How does a small protein grip a surface that is partly oily and partly polar? That was the problem posed by this site on uracil-DNA glycosylase from Pseudomonadota, where hydrophobic side chains lie among charged groups and exposed loop backbone. Covering the former is generally favorable, while covering the latter means replacing their hydrogen bonds to water.

Here is the target: MHNFKFPNSWLKALEPSFDRAKLKELGKKIDQLVQQDVIIFPPLKKVFYALELVDFLDVKVLILGQDPYHQSGQANGLAFSVDSGSAVPPSLKNIYIELESDLGFRVPSHGDLTSWSKQGVLLLNSVLTVEEGSANAHKNLGWSIVTDAIISSLSKKGGIVKKYLHRA

And here is the starting minibinder, 75 residues long: QESKYKIVPLSSKTKKGEKAEYVALLVQEPDEGDPDKYEINPYIYDKEEFLEKYPEEREEVEEMFEELEKELEEQ

In silico complex, binder last:
Amino acid sequence: MHNFKFPNSWLKALEPSFDRAKLKELGKKIDQLVQQDVIIFPPLKKVFYALELVDFLDVKVLILGQDPYHQSGQANGLAFSVDSGSAVPPSLKNIYIELESDLGFRVPSHGDLTSWSKQGVLLLNSVLTVEEGSANAHKNLGWSIVTDAIISSLSKKGGIVKKYLHRA
Amino acid sequence: QESKYKIVPLSSKTKKGEKAEYVALLVQEPDEGDPDKYEINPYIYDKEEFLEKYPEEREEVEEMFEELEKELEEQ
């Protein structure tokens, strides 16, 4: 929890409506789970990685996922993305197969979507943590208060396209 | 190796009735670290910026946005 840092450019964008007390409350809940030996993904330093890669004013496209990948070595802080050394997970592989079927692309050999963030794509899950092996385990932990504020602030800024993608 | 690409329209309505209209050019490129592997990289343009750069695509792109607008109205 101590290094659970929300990027400053986003804090400014959210600030009259953003409930920092809720973020502290989430951190305490997560610390409790870790003290109970619950394994949580992504690594806590990566929970806000999507926001670190794209500043609020630079967002053009929001791609919204459900929650992080729940197997070790998968979740890296970007929705749908894995580091280039990891196998492409089924949900991203299905997206790639649809691109091949509909658009004629070859299926990519890796799932690192960091280059998309450089183009103003915010790859955000609506729930930012998950327990090992337990999809949607943190659905009701309270992340929606934080992520809804992000989405609402982007909608008020304007100039964004939202895409909701389902995980397989 | 030949790069493949695809034009994808992106649109949404705004609260003030303005539309956010982008064209994503999805390009299949060799991976910079491994020439035997591929990645898909988006290049996102404002719609009018894209059409200024690629005027030959205007008819296809406008048709894509017309179809997309119909889909958004049905939601």

All the structures and binding outcomes I describe were computed, not measured. Each trial altered the reference, meaning the best design up to that point. As we go, residues numbered below 50 are the binder's, and those from 60 upward are the target's.

## Trial 1: Positions 11 and 37

We began with p.Ser11Ala+p.Lys37Asp, and the modelled interaction got stronger. Loop residue Lys37 had simply rested against the target's Ser109, whereas aspartate kept that contact and added a hydrogen bond. Position 11 only grazed Val161 before and after. A short carboxylate suits a serine partner and may explain the gain, though neither swap was tested alone. Both entered the reference.

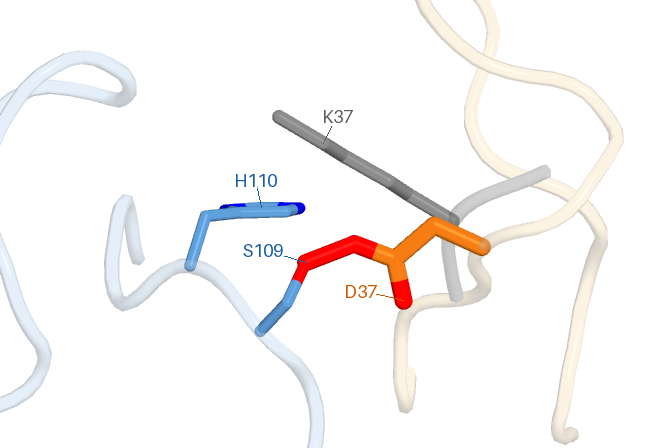
The p.Lys37Asp swap beside Ser109 and His110, with the old side chain gray, the new one orange and target residues blue. These views use one predicted model apiece and draw its polar contacts as dashes; the text follows the consensus of the predictions, so the two can differ.

## Trial 2: Position 31

Next came p.Asp31Val, which strengthened the modelled interaction. Both residues merely brushed the target's His110 from a binder loop. Elsewhere, Lys6 gained contact with Phe105, while Ser12 lost its hold on Ile160 and Val161. The local contacts do not explain the gain, but valine was carried forward.

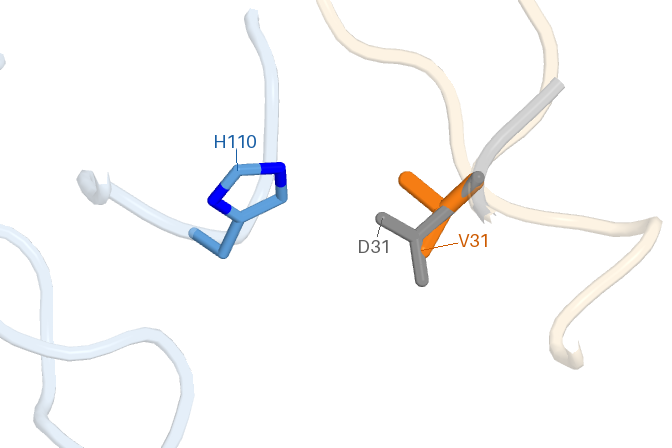
The p.Asp31Val swap near the target's His110.

## Trial 3: Positions 10 and 12

With p.Leu10Phe+p.Ser12Ala, the modelled interaction became much weaker. Leu10, on the first strand, had lain against the target's Val161. Phenylalanine reached Val61 as well, and Ala12 settled against Gly159 and Ile160. However, Ala20 lost those same partners, and Tyr22 lost Val161. The new residues may have displaced their neighbors, and the pair was dropped.

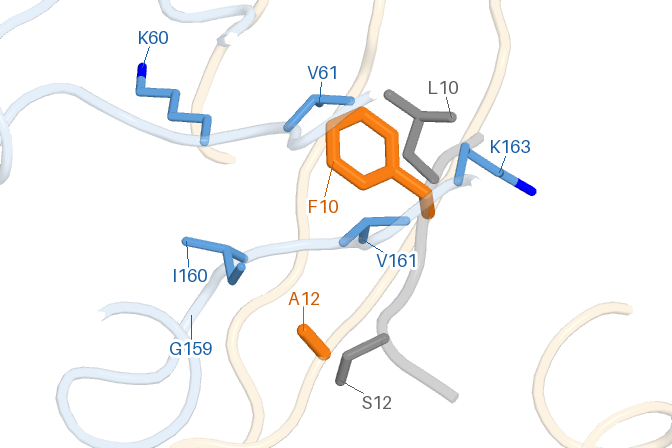
The p.Leu10Phe+p.Ser12Ala swaps with target residues including Val61, Gly159, Ile160 and Val161.

## Trial 4: Positions 21 and 39

The pair p.Glu21Ala+p.Glu39Ser made the modelled interaction stronger. Position 21 had no lasting target contact in either form. On the third strand, Ser39 preserved the glutamate's hydrogen bond to the target's His110 with less bulk and no charge. Tyr38 gained a hydrogen bond to Arg106, while Asp37 lost its bond to the Ser109 side chain. Perhaps serine served the histidine at a lower cost in shedding water, though the credit cannot be divided. Both swaps joined the reference.

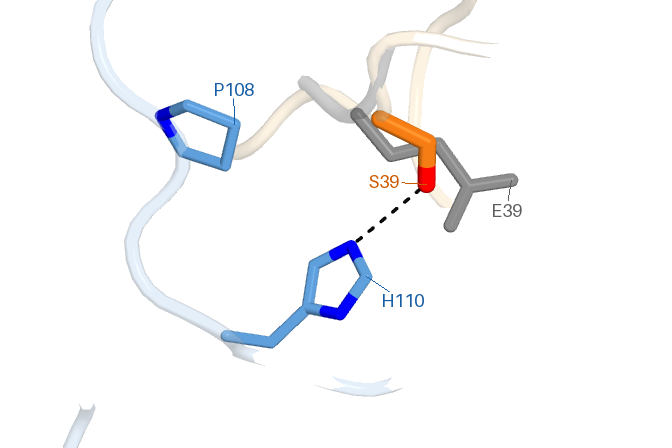
The p.Glu39Ser swap beside the target's Pro108 and His110.

## Trial 5: Positions 1 and 22

After p.Gln1Met+p.Tyr22Lys, the modelled interaction was essentially unchanged. Position 1 stayed clear of the target. Tyr22, on the second strand, had touched Lys60, Gly159 and Val161 and hydrogen-bonded to the Gly159 backbone. Lysine retained Lys60 and Val161, plausibly through its long hydrocarbon stem. Ile44 lost Gln119, but new contacts from Val8, Ala11 and Ser12 may have compensated. The reference stood.

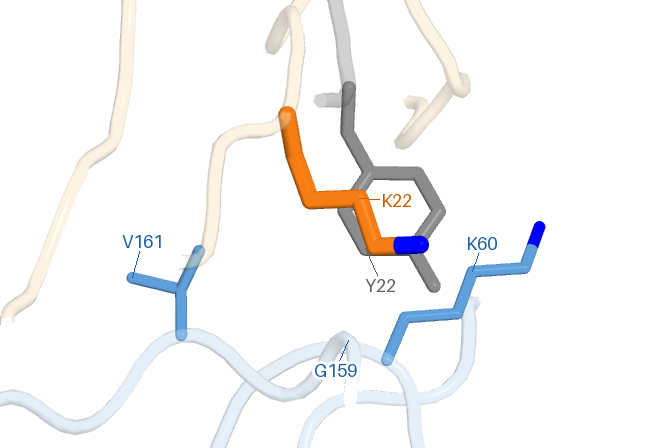
The p.Tyr22Lys swap among the target's Lys60, Gly159 and Val161.

## Trial 6: Positions 22 and 27

Then came p.Tyr22Asp+p.Val27Trp, and the modelled interaction weakened sharply. Asp22 only skimmed the target's Lys60 and Gly159 and missed Val161, while Trp27 lacked even valine's faint contact with Phe105. Ala20 also lost Ile160, and Ile44 lost Gln119. Set beside lysine, aspartate suggests that position 22 needs length and nonpolar surface, although the tryptophan could share the blame. Neither was kept.

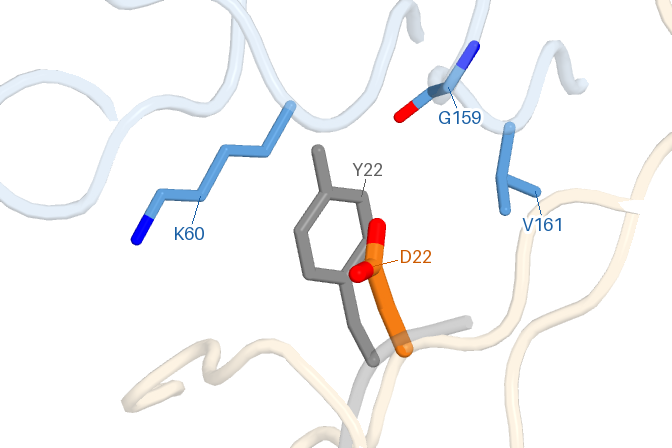
The p.Tyr22Asp swap with the target's Lys60, Gly159 and Val161.

## Trial 7: Positions 15 and 20

A weaker modelled interaction followed p.Lys15Glu+p.Ala20Ser. Position 15 had no stable target partner either way. Loop residue Ala20 had nestled against the target's Gly159 and Ile160; serine hydrogen-bonded to the Gly159 backbone but gave up Ile160. The hydroxyl may have cost more to bury than its bond repaid. The pair was set aside.

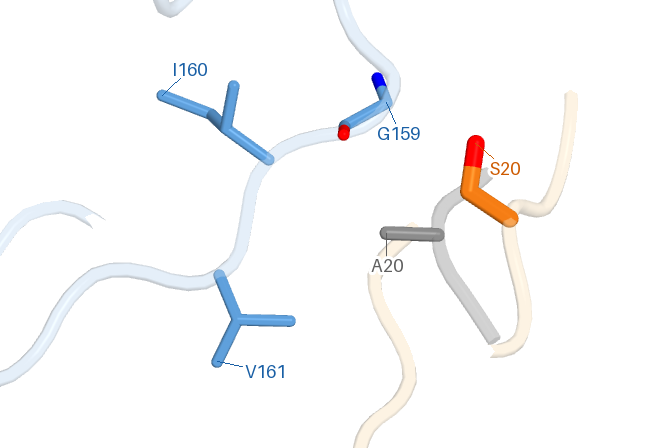
The p.Ala20Ser swap beside the target's Gly159, Ile160 and Val161.

## Trial 8: Position 4

The single swap p.Lys4Leu left the modelled interaction about level. From the first strand, Lys4 had touched the target's Gly104 and Phe105 and hydrogen-bonded to the Gly104 backbone. Leucine kept only Phe105, so that bond appears dispensable when a hydrophobic side chain meets the ring. Lysine stayed in the reference.

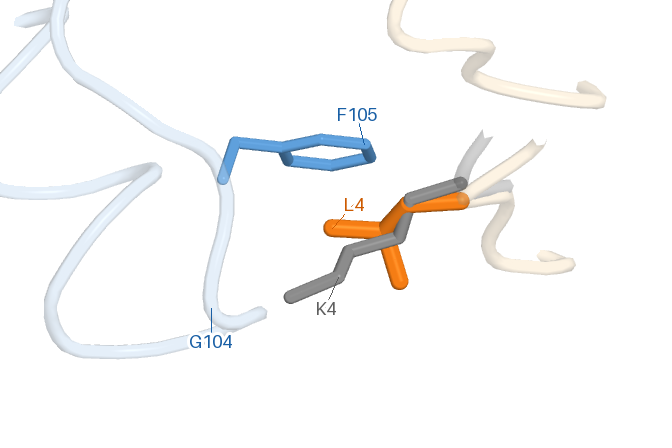
The p.Lys4Leu swap beside the target's Gly104 and Phe105.

## Trial 9: Positions 4 and 20

Combining p.Lys4Leu+p.Ala20Ser weakened the modelled interaction. Leu4 behaved as before, and since it had been neutral alone, the comparison points to serine. Notice that Ser20 now touched both Gly159 and Ile160 and hydrogen-bonded to their backbones. Lost contact therefore cannot explain both serine trials, but a penalty for burying a polar group could. The reference was retained.

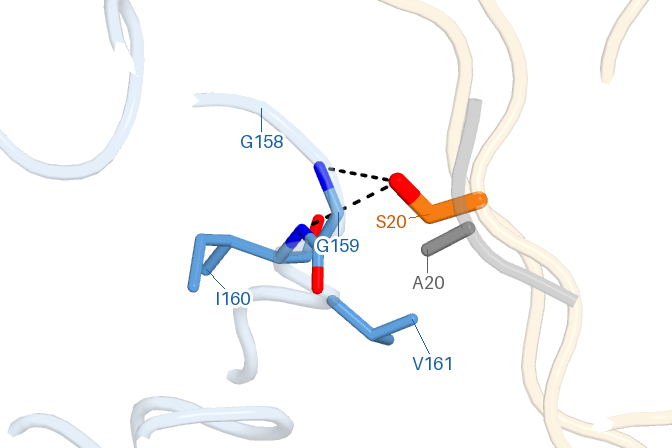
The p.Ala20Ser swap along the target's Gly158, Gly159, Ile160 and Val161.

## Trial 10: Position 44

With p.Ile44Tyr, the modelled interaction got far weaker. Ile44, on the third strand, had fitted against the target's Lys60 and Gln119 and hydrogen-bonded to them through its own backbone. The tyrosine variant could not be placed reliably, so I cannot describe its contacts. Possibly the ring was too large to let that backbone approach. Isoleucine remained.

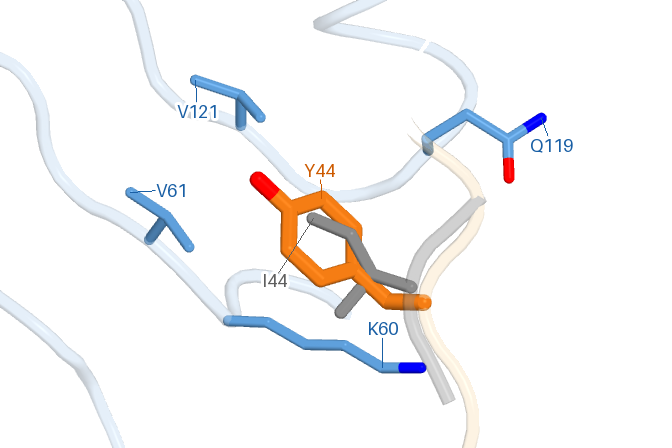
The p.Ile44Tyr swap with the target's Lys60, Val61, Gln119 and Val121.

## Trial 11: Positions 14 and 47

The swaps p.Thr14Asn+p.Lys47Arg weakened the modelled interaction greatly. Neither original residue had a persistent target contact. Arg47, in a helix, still had none, and loop residue Asn14 just grazed Gly158 and Gly159. Yet Ala20 lost Gly159 and Ile160, and Tyr22 lost Lys60. An altered binder loop may have unseated them, but the cause is uncertain. Both swaps were discarded.

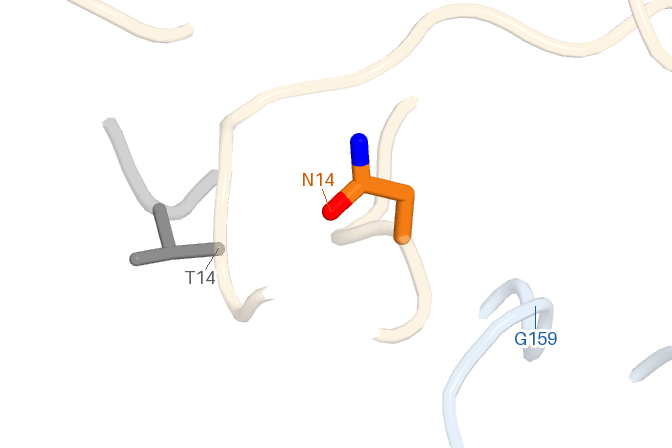
The p.Thr14Asn swap near the target's Gly159, with the old binder superimposed on the new pose.

## Trial 12: Positions 10 and 39

Under p.Leu10Ala+p.Ser39Gln, the modelled interaction fell off steeply. Ala10 still touched the target's Val161, though with less hydrophobic surface to offer. Gln39 leaned on His110 and traded serine's hydrogen bond there for bonds to Tyr96 and the Asp112 backbone. Nearby, Asp37 loosened its contact with Ser109 and Tyr38 lost its bond to Arg106. The longer side chain may have disturbed this stretch, or trimming leucine may have been costly. The reference held.

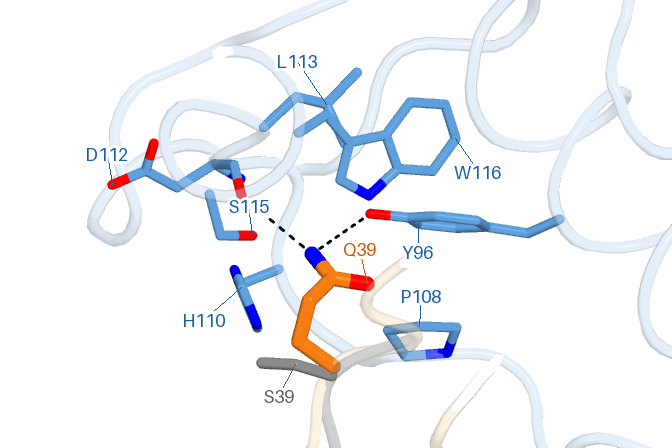
The p.Ser39Gln swap among target residues including Tyr96, His110 and Asp112.

## Trial 13: Positions 42 and 44

The modelled interaction was much weaker with p.Pro42Leu+p.Ile44Gln. Pro42 had sat against the target's Trp116 and Gln119, next to the backbone bonds of Ile44, and the variant had no trustworthy placement. Proline restrains the chain and fits well against aromatic rings, while glutamine lacks isoleucine's compact, branched shape. Either loss could have mattered, and neither swap was adopted.

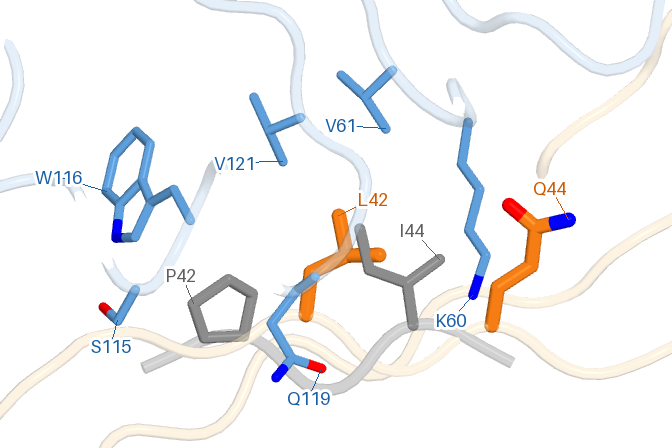
The p.Pro42Leu+p.Ile44Gln swaps with target residues including Lys60, Trp116 and Gln119.

## Trial 14: Positions 18 and 28

Introducing p.Glu18Ser+p.Gln28Trp made no real difference to the modelled interaction. On the second strand, Gln28 had touched the target's Phe105 and hydrogen-bonded to the Arg106 backbone. Tryptophan instead spread across Leu99, Leu103 and Phe105 and bonded to Glu100. But Lys6 and Leu26 lost Phe105, and Ser18 lacked Glu18's backbone bond to Gly159. Gains and losses seem to have cancelled, and the reference stayed.

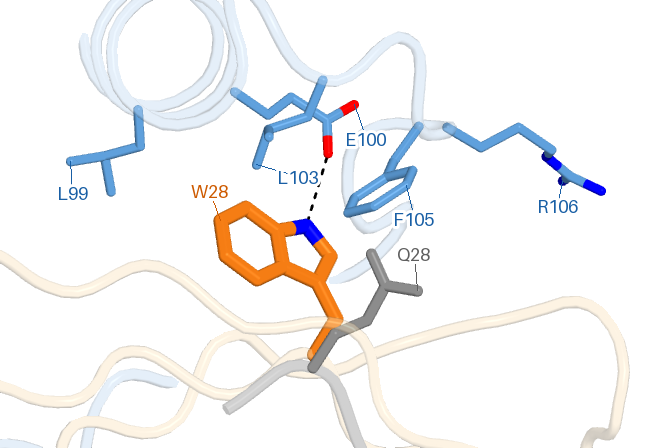
The p.Gln28Trp swap with the target's Leu99, Glu100, Leu103, Phe105 and Arg106.

## Trial 15: Positions 37 and 38

With p.Asp37Asn+p.Tyr38Trp, the modelled interaction held roughly steady. Asn37 kept aspartate's bond to the target's Ser109 backbone and also bonded to its side chain, suggesting that negative charge was not essential. Trp38 lay against Arg106, as aromatic rings often do with arginine, but exchanged tyrosine's hydrogen bond there for one from its own backbone to His110. Neither swap was carried forward.

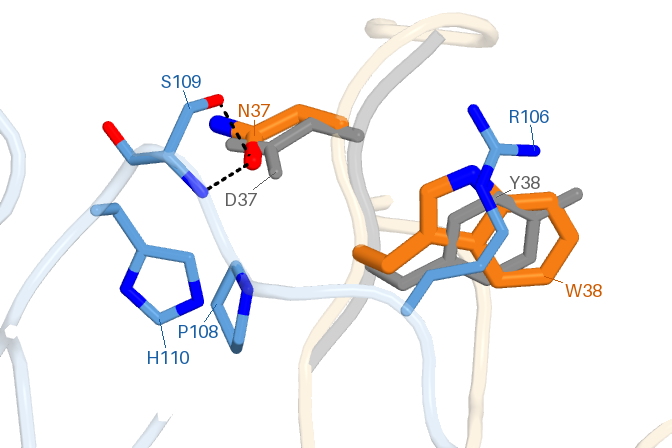
The p.Asp37Asn+p.Tyr38Trp swaps beside the target's Arg106, Pro108, Ser109 and His110.

## Trial 16: Positions 37 and 40

The pair p.Asp37Tyr+p.Ile40Trp left the modelled interaction far weaker. Asp37 had engaged the target's Ser109, while Ile40 had tucked among Leu99, Phe105 and Pro108, its backbone bonded to Trp116. The variant's position on the target could not be established. Tryptophan may have overfilled that hollow, though tyrosine's part cannot be separated. Both were dropped.

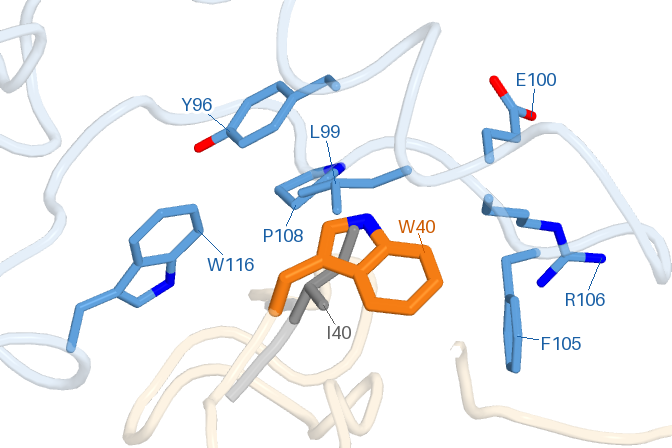
The p.Ile40Trp swap among target residues including Leu99, Phe105, Pro108 and Trp116.

## The design and its site

The best design overall came from trial 4 and carried p.Ser11Ala+p.Glu21Ala+p.Asp31Val+p.Lys37Asp+p.Glu39Ser. Its interface was confidently predicted, and its modelled interaction was far stronger than at the start.

Here is its sequence: QESKYKIVPLASKTKKGEKAAYVALLVQEPVEGDPDDYSINPYIYDKEEFLEKYPEEREEVEEMFEELEKELEEQ

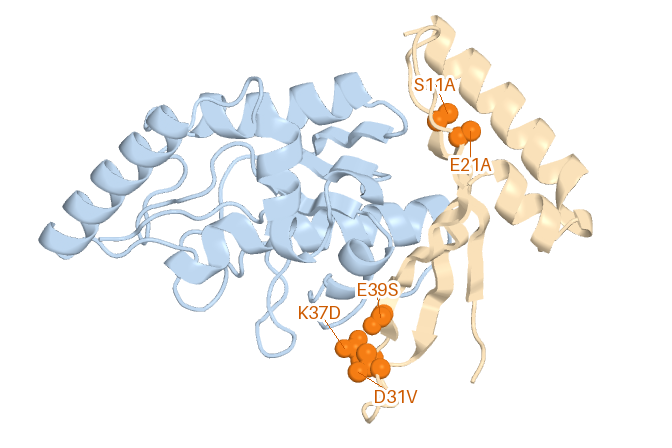
The whole final complex, with the target pale blue, the binder pale orange and side chains that differ from the start as orange spheres.

So what does this target want? The predictions favor a compact, largely nonpolar third strand: Ile40 among the target's Leu99, Phe105 and Pro108, Pro42 against Trp116, and Ile44 at Lys60 and Gln119. Around Arg106, Ser109 and His110, they favor short hydrogen-bonding side chains at binder positions 37 and 39, with an aromatic at 38. Along the target's Gly159 to Val161, they favor leucine at 10, alanine at 20 and a long side chain with nonpolar surface at 22. Positions 4 and 28, near Phe105, appeared more tolerant.

The predictions argue against tyrosine at 44, serine at 20 and, less certainly, extra bulk at 40, aspartate at 22 or swaps that pull Ala20 away from the target. Most of these inferences rest on paired swaps, and a new hydrogen bond alone was no guarantee of stronger predicted binding.